# Fitting a helical minibinder to HypA

A proline set within a helix marks this site on the hydrogenase maturation factor HypA from Humisphaera borealis. Alanines, serines and a valine surround it, and loops carrying arginines lie just beyond. The starting minibinder, 77 residues long, meets this surface with its first and third helices.

Target sequence: MHELSIAQSLVELMEDELIASRSPDAASHAVFYVGRVVIKVGALSGVVPEALASAFPVAISRSSIRGATLTIEEIPVTVFCPTCDARHELSSPQRLRCPVCDTPTPDVVGGRELELVSIEVLDDNDSDSPTPHP

Starting binder: MSELERAFKLAYEAMKKMVDEDDEEFQKYIKKVEKILKKLEEKGPDDYSDEEEEEFEDEMVEIHEEFLELFYERRRN

All structures here are computed, and so is every verdict on whether binding rises, falls or holds; nothing is measured. Each mutant is built on and compared with the reference, the best design up to that point.

## Glu54Leu

Replacing Glu54 with leucine in binder helix 3 leaves the ranking about the same. The glutamate forms a salt bridge with target Arg62, whereas leucine only rests against it, and binder Phe71 picks up target Glu50. This particular charge pair appears dispensable.

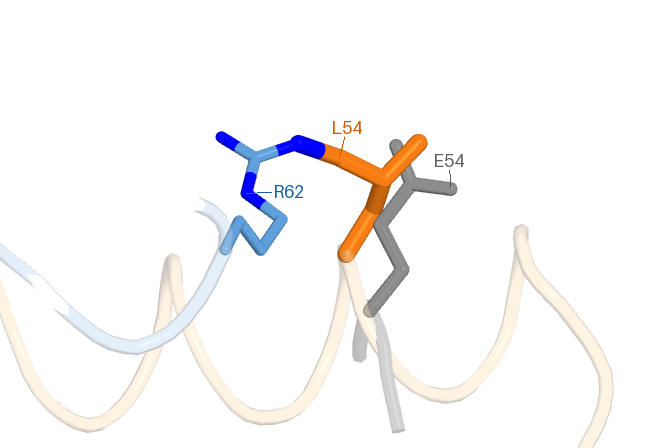
Glu54Leu beside target Arg62, with the old side chain gray, the new one orange and target residues blue. Dashes in these pictures mark polar contacts in a single prediction; the discussion ignores those that don't recur across predictions.

## Glu57Ala and His64Phe

With Glu57Ala and His64Phe, both in helix 3, the binder is far less likely to bind, by the model. In the reference, Glu57 pairs with target Arg62, while His64 lies against target Ser54 and Ala55 and hydrogen-bonds to the serine's side chain and backbone. Neither new side chain can supply those polar interactions. The mutant cannot be placed reliably, and the two effects cannot be separated.

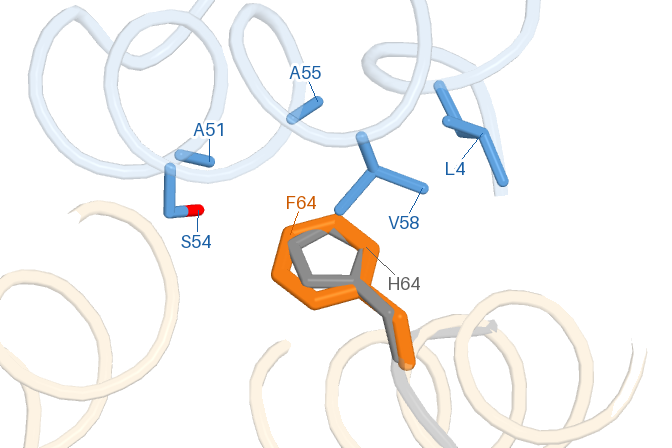
His64Phe with target Leu4, Ala51, Ser54, Ala55 and Val58.

## Phe71Lys and Arg75Met

Phe71Lys and Arg75Met, near the end of helix 3, together bring a large predicted loss. Both original residues lean on target Val48, and no dependable binding arrangement emerges without them. Lysine may cover a valine less well than an aromatic ring does, but the methionine could also be responsible.

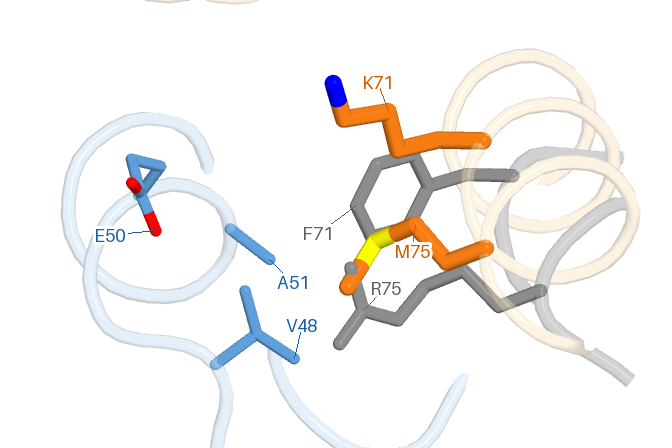
Phe71Lys and Arg75Met near target Val48, Glu50 and Ala51.

## Ala14Val

Ala14Val, in helix 1, makes no appreciable difference to predicted binding. Alanine touches target Ser54; valine also reaches Ala53, and binder Leu4 settles against target Ser61. There is evidently room for a branched side chain, though valine is not kept.

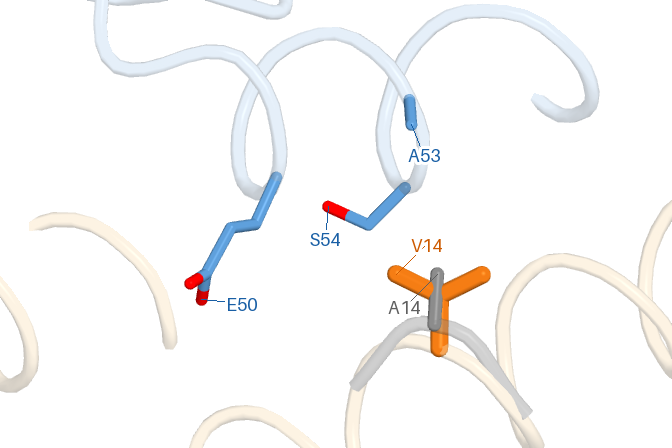
Ala14Val facing target Glu50, Ala53 and Ser54.

## Leu4Ile

The Leu4Ile mutant, altered near the start of helix 1, ranks level with the reference. Leucine only grazes target Ser61, and isoleucine makes no lasting contact, as suits a peripheral position. Elsewhere, binder Asp58 pairs with target Arg62 and binder His64 meets target Val58, without a net gain.

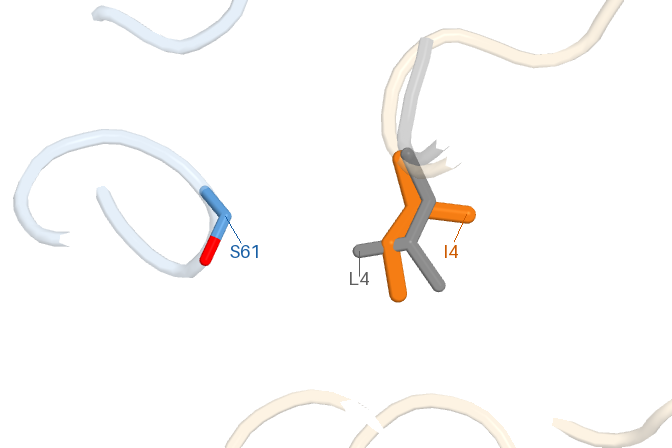
Leu4Ile near target Ser61.

## Arg6Asn and Leu68His

Combining Arg6Asn in helix 1 with Leu68His in helix 3 is predicted to impair binding severely. In the reference, Arg6 hydrogen-bonds to the backbone of target Gly67, and Leu68 covers target Ala51. Asparagine may be too short, or histidine too polar for an alanine's methyl group. The mutant's placement is too uncertain to tell.

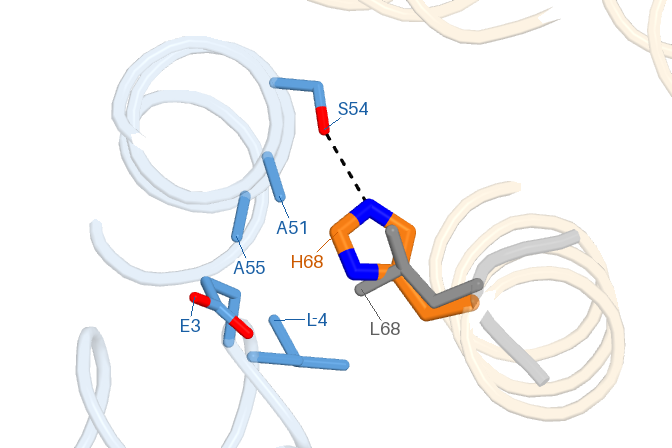
Leu68His among target Glu3, Leu4, Ala51, Ser54 and Ala55.

## Phe8His

Phe8His, in helix 1, ranks worse. Phenylalanine merely brushes target Ser61, and histidine has no consistent partner, so the contacts explain little. The more hydrophobic ring might help hold the binder's own helices together.

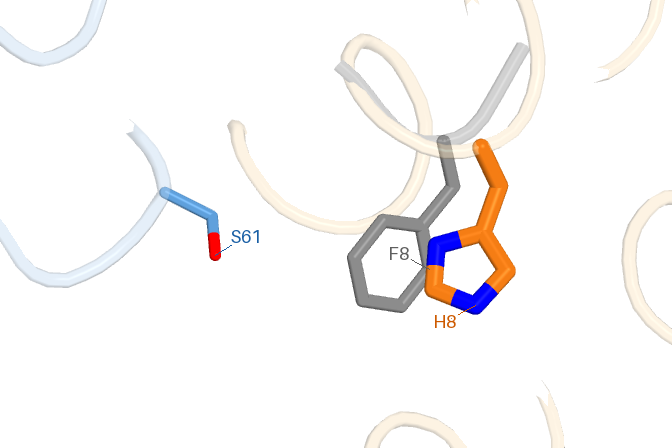
Phe8His near target Ser61.

## Glu3Leu

Predicted binding holds steady with Glu3Leu at the start of helix 1. The glutamate skims target Gly67, while leucine lies along Arg66. This added nonpolar contact at the edge of the site brings no evident advantage, and the starting design remains the reference.

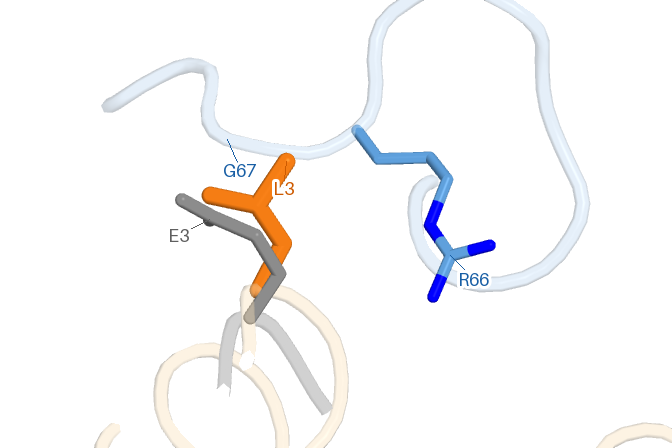
Glu3Leu beside target Arg66 and Gly67.

## Ala14Ile

Ala14Ile yields a predicted gain and is carried forward. From helix 1, isoleucine spans target Ala53 and Ser54, where alanine reaches only the serine. Valine meets the same residues without benefit, so the partners alone do not explain the result. Isoleucine's extra carbon probably fills the space over these small side chains more completely.

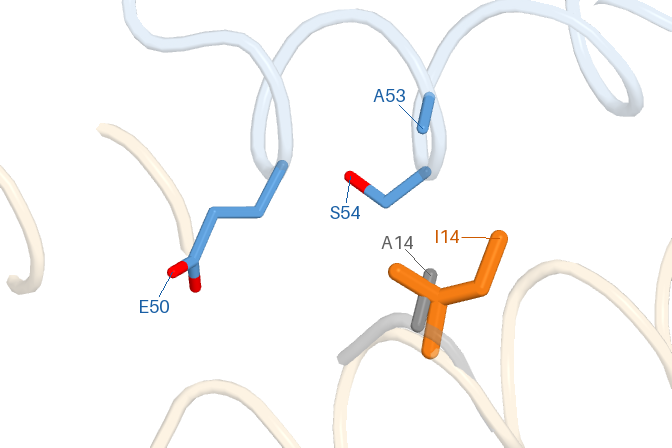
Ala14Ile facing target Glu50, Ala53 and Ser54.

## Leu10Ile

On the new reference, Leu10Ile in helix 1 is essentially neutral in the model. Both isomers sit against the ring of target Pro57, which suggests that the branch point matters little. Leucine stays.

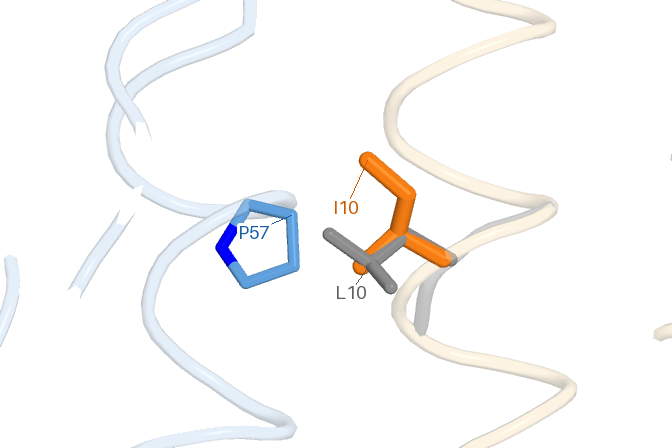
Leu10Ile against target Pro57.

## Leu10Ile and Ala11Arg

Pairing Leu10Ile with its neighbor Ala11Arg makes the binder rank far worse. No trustworthy complex is predicted. Since Leu10Ile alone preserves the Pro57 contact and the ranking, the arginine is the likely cause. Ala11 sits just within reach of target Ser54, Pro57 and Val58, probably leaving too little room for a long, charged side chain.

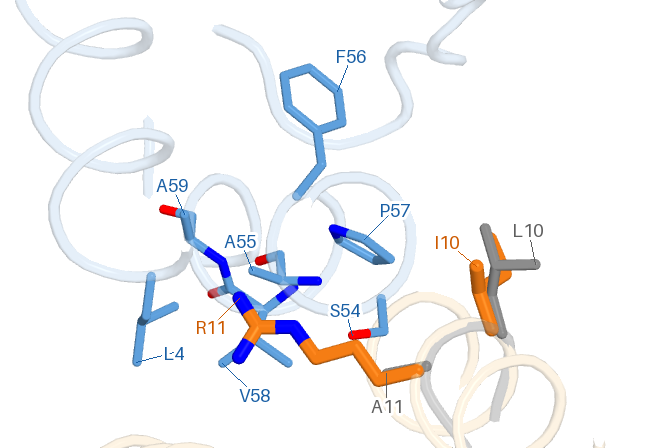
Leu10Ile and Ala11Arg, laid onto the earlier design's pose, with target Leu4 and the stretch from Ser54 to Ala59.

## Ala7Asn

Ala7Asn, in helix 1, is predicted to improve binding and joins the reference. Alanine here touches target Pro57 and Ser61. Asparagine keeps the proline, reaches Ile60 and hydrogen-bonds to the backbone of Arg66, while binder Glu3 gains a salt bridge with that arginine. A short amide seems well suited to the place where the target's helix gives way to a loop with available backbone groups.

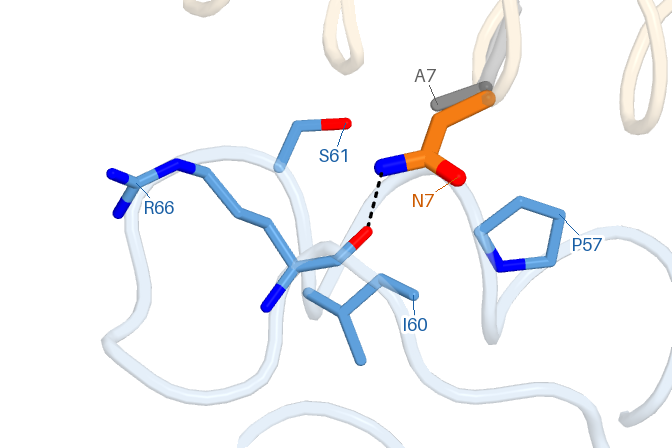
Ala7Asn with target Pro57, Ile60, Ser61 and Arg66.

## Leu10Glu

With Leu10Glu, the binder is about as likely to bind as before, by the model. Glutamate still lies against target Pro57, presumably using its methylene groups and leaving its charge in solvent. This helix 1 position tolerates quite different chemistries, and leucine is retained.

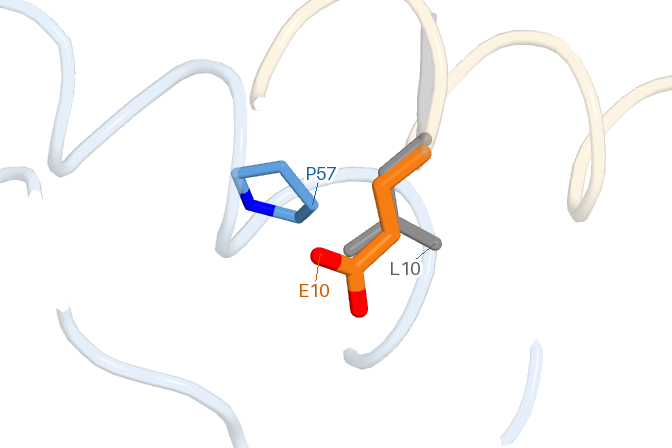
Leu10Glu against target Pro57.

## Glu57Phe and Tyr72His

Glu57Phe and Tyr72His, both in helix 3, rank better together, and both are carried forward. Phenylalanine gives up the salt bridge to target Arg62 but stays against it, as aromatic rings often do with arginine, and binder Asp50 forms a new bridge to it. Histidine preserves tyrosine's hydrogen bond to target Glu3 and its contact with Val48, and trades close contact with Glu3 for Met1. Binder Leu4 and Asn7 also meet target Ser61. Neither replacement can be credited alone.

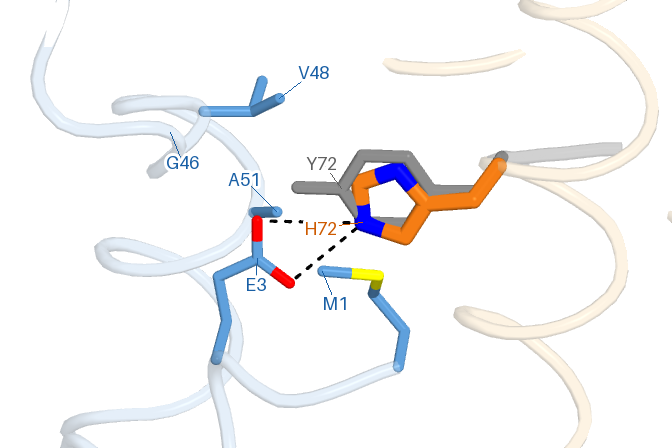
Tyr72His with target Met1, Glu3, Gly46, Val48 and Ala51.

## Glu53Tyr

Glu53Tyr, in helix 3, produces neither a clear predicted gain nor a loss. A salt bridge to target Arg62 gives way to a hydrogen bond with the backbone of target Ser61. Binder Asp58 takes over from Asp50 in pairing with Arg62. At Ser61, binder Leu4 withdraws, Phe57 arrives and Asn7 switches to a hydrogen bond. These exchanges appear to cancel.

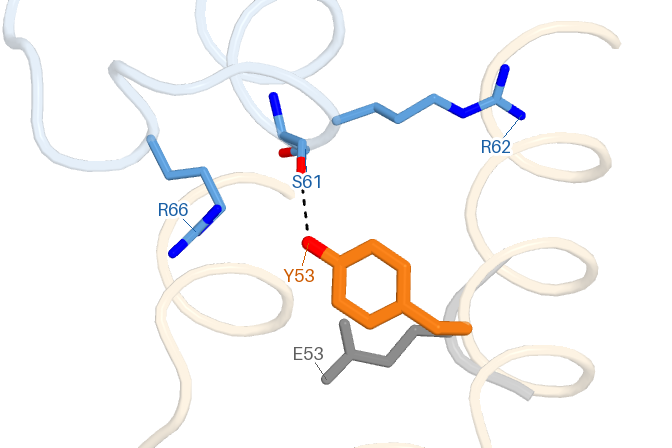
Glu53Tyr near target Ser61, Arg62 and Arg66.

## Glu53Gln

The ranking is also little changed by Glu53Gln. Glutamine lies against target Arg62 and hydrogen-bonds to it in place of the salt bridge. Like tyrosine, it suggests that a negative charge is optional here. The reference keeps glutamate.

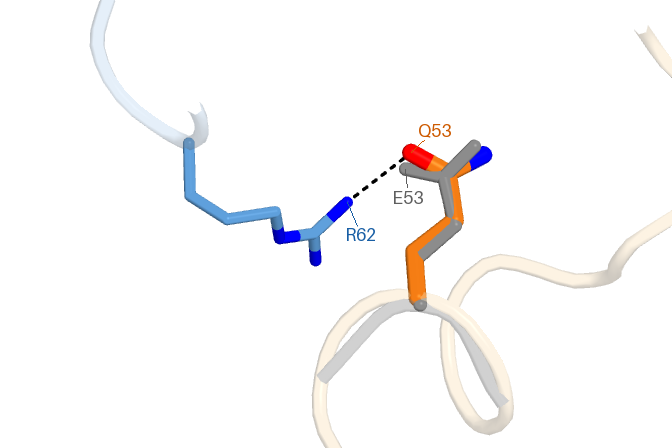
Glu53Gln beside target Arg62.

## Leu68Val

Shortening Leu68 to valine in helix 3 leaves predicted binding roughly intact. Leucine covers target Ala51, whereas valine only skirts Met1, Glu3, Ala51 and Ser54. Binder His64 gains a hydrogen bond to the backbone of target Ala55, and His72 closes on target Glu3. Perhaps offsetting this, binder Glu3 and Arg6 lose their polar links to target Arg66, and Asn7 leaves target Ile60. Valine is not adopted.

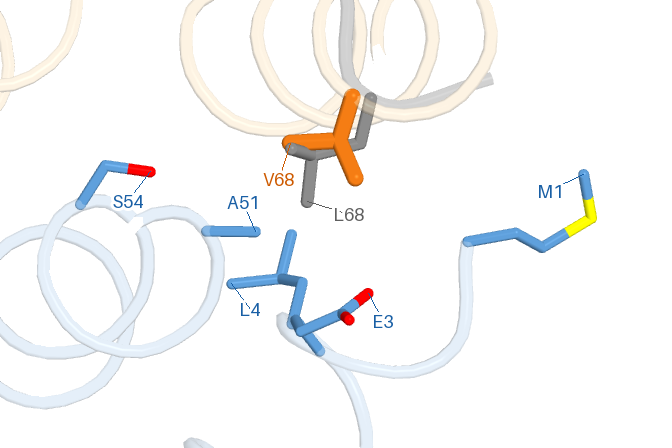
Leu68Val among target Met1, Glu3, Leu4, Ala51 and Ser54.

## The resulting design

The best design carries Ala7Asn, Ala14Ile, Glu57Phe and Tyr72His. It ranks far better than the start, and its interface is predicted with confidence.

Final binder: MSELERNFKLAYEIMKKMVDEDDEEFQKYIKKVEKILKKLEEKGPDDYSDEEEEEFFDEMVEIHEEFLELFHERRRN

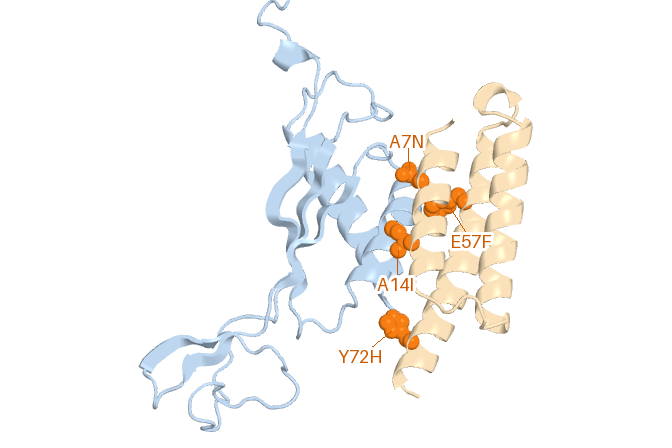
The whole final complex, with the target pale blue, the binder pale orange and side chains that differ from the start shown as orange spheres.

## What the predictions favor

On binder helix 1, the predictions favor isoleucine at position 14, over target Ala53 and Ser54, and asparagine at 7, between target Pro57 and the Arg66 backbone. Position 10 accepts leucine, isoleucine or glutamate against the proline. Position 11 seems best kept small, and position 8 prefers phenylalanine to histidine.

On helix 3, Phe57 beside target Arg62 and His72 beside target Met1, Glu3 and Val48 are favored as a pair. Several binder acids can partner Arg62, and no individual salt bridge tested appears essential. The modelled interface also rests on binder His64 hydrogen-bonding to target Ser54, Leu68 covering target Ala51, and Phe71 and Arg75 meeting target Val48, although valine serves at 68.

The predictions argue against arginine at 11 and against the combinations Glu57Ala with His64Phe, Phe71Lys with Arg75Met, and Arg6Asn with Leu68His, whose members are untested singly. Overall, they favor a close nonpolar fit over the target's small helical side chains, with polar groups placed to reach its serine, backbone and charged rim.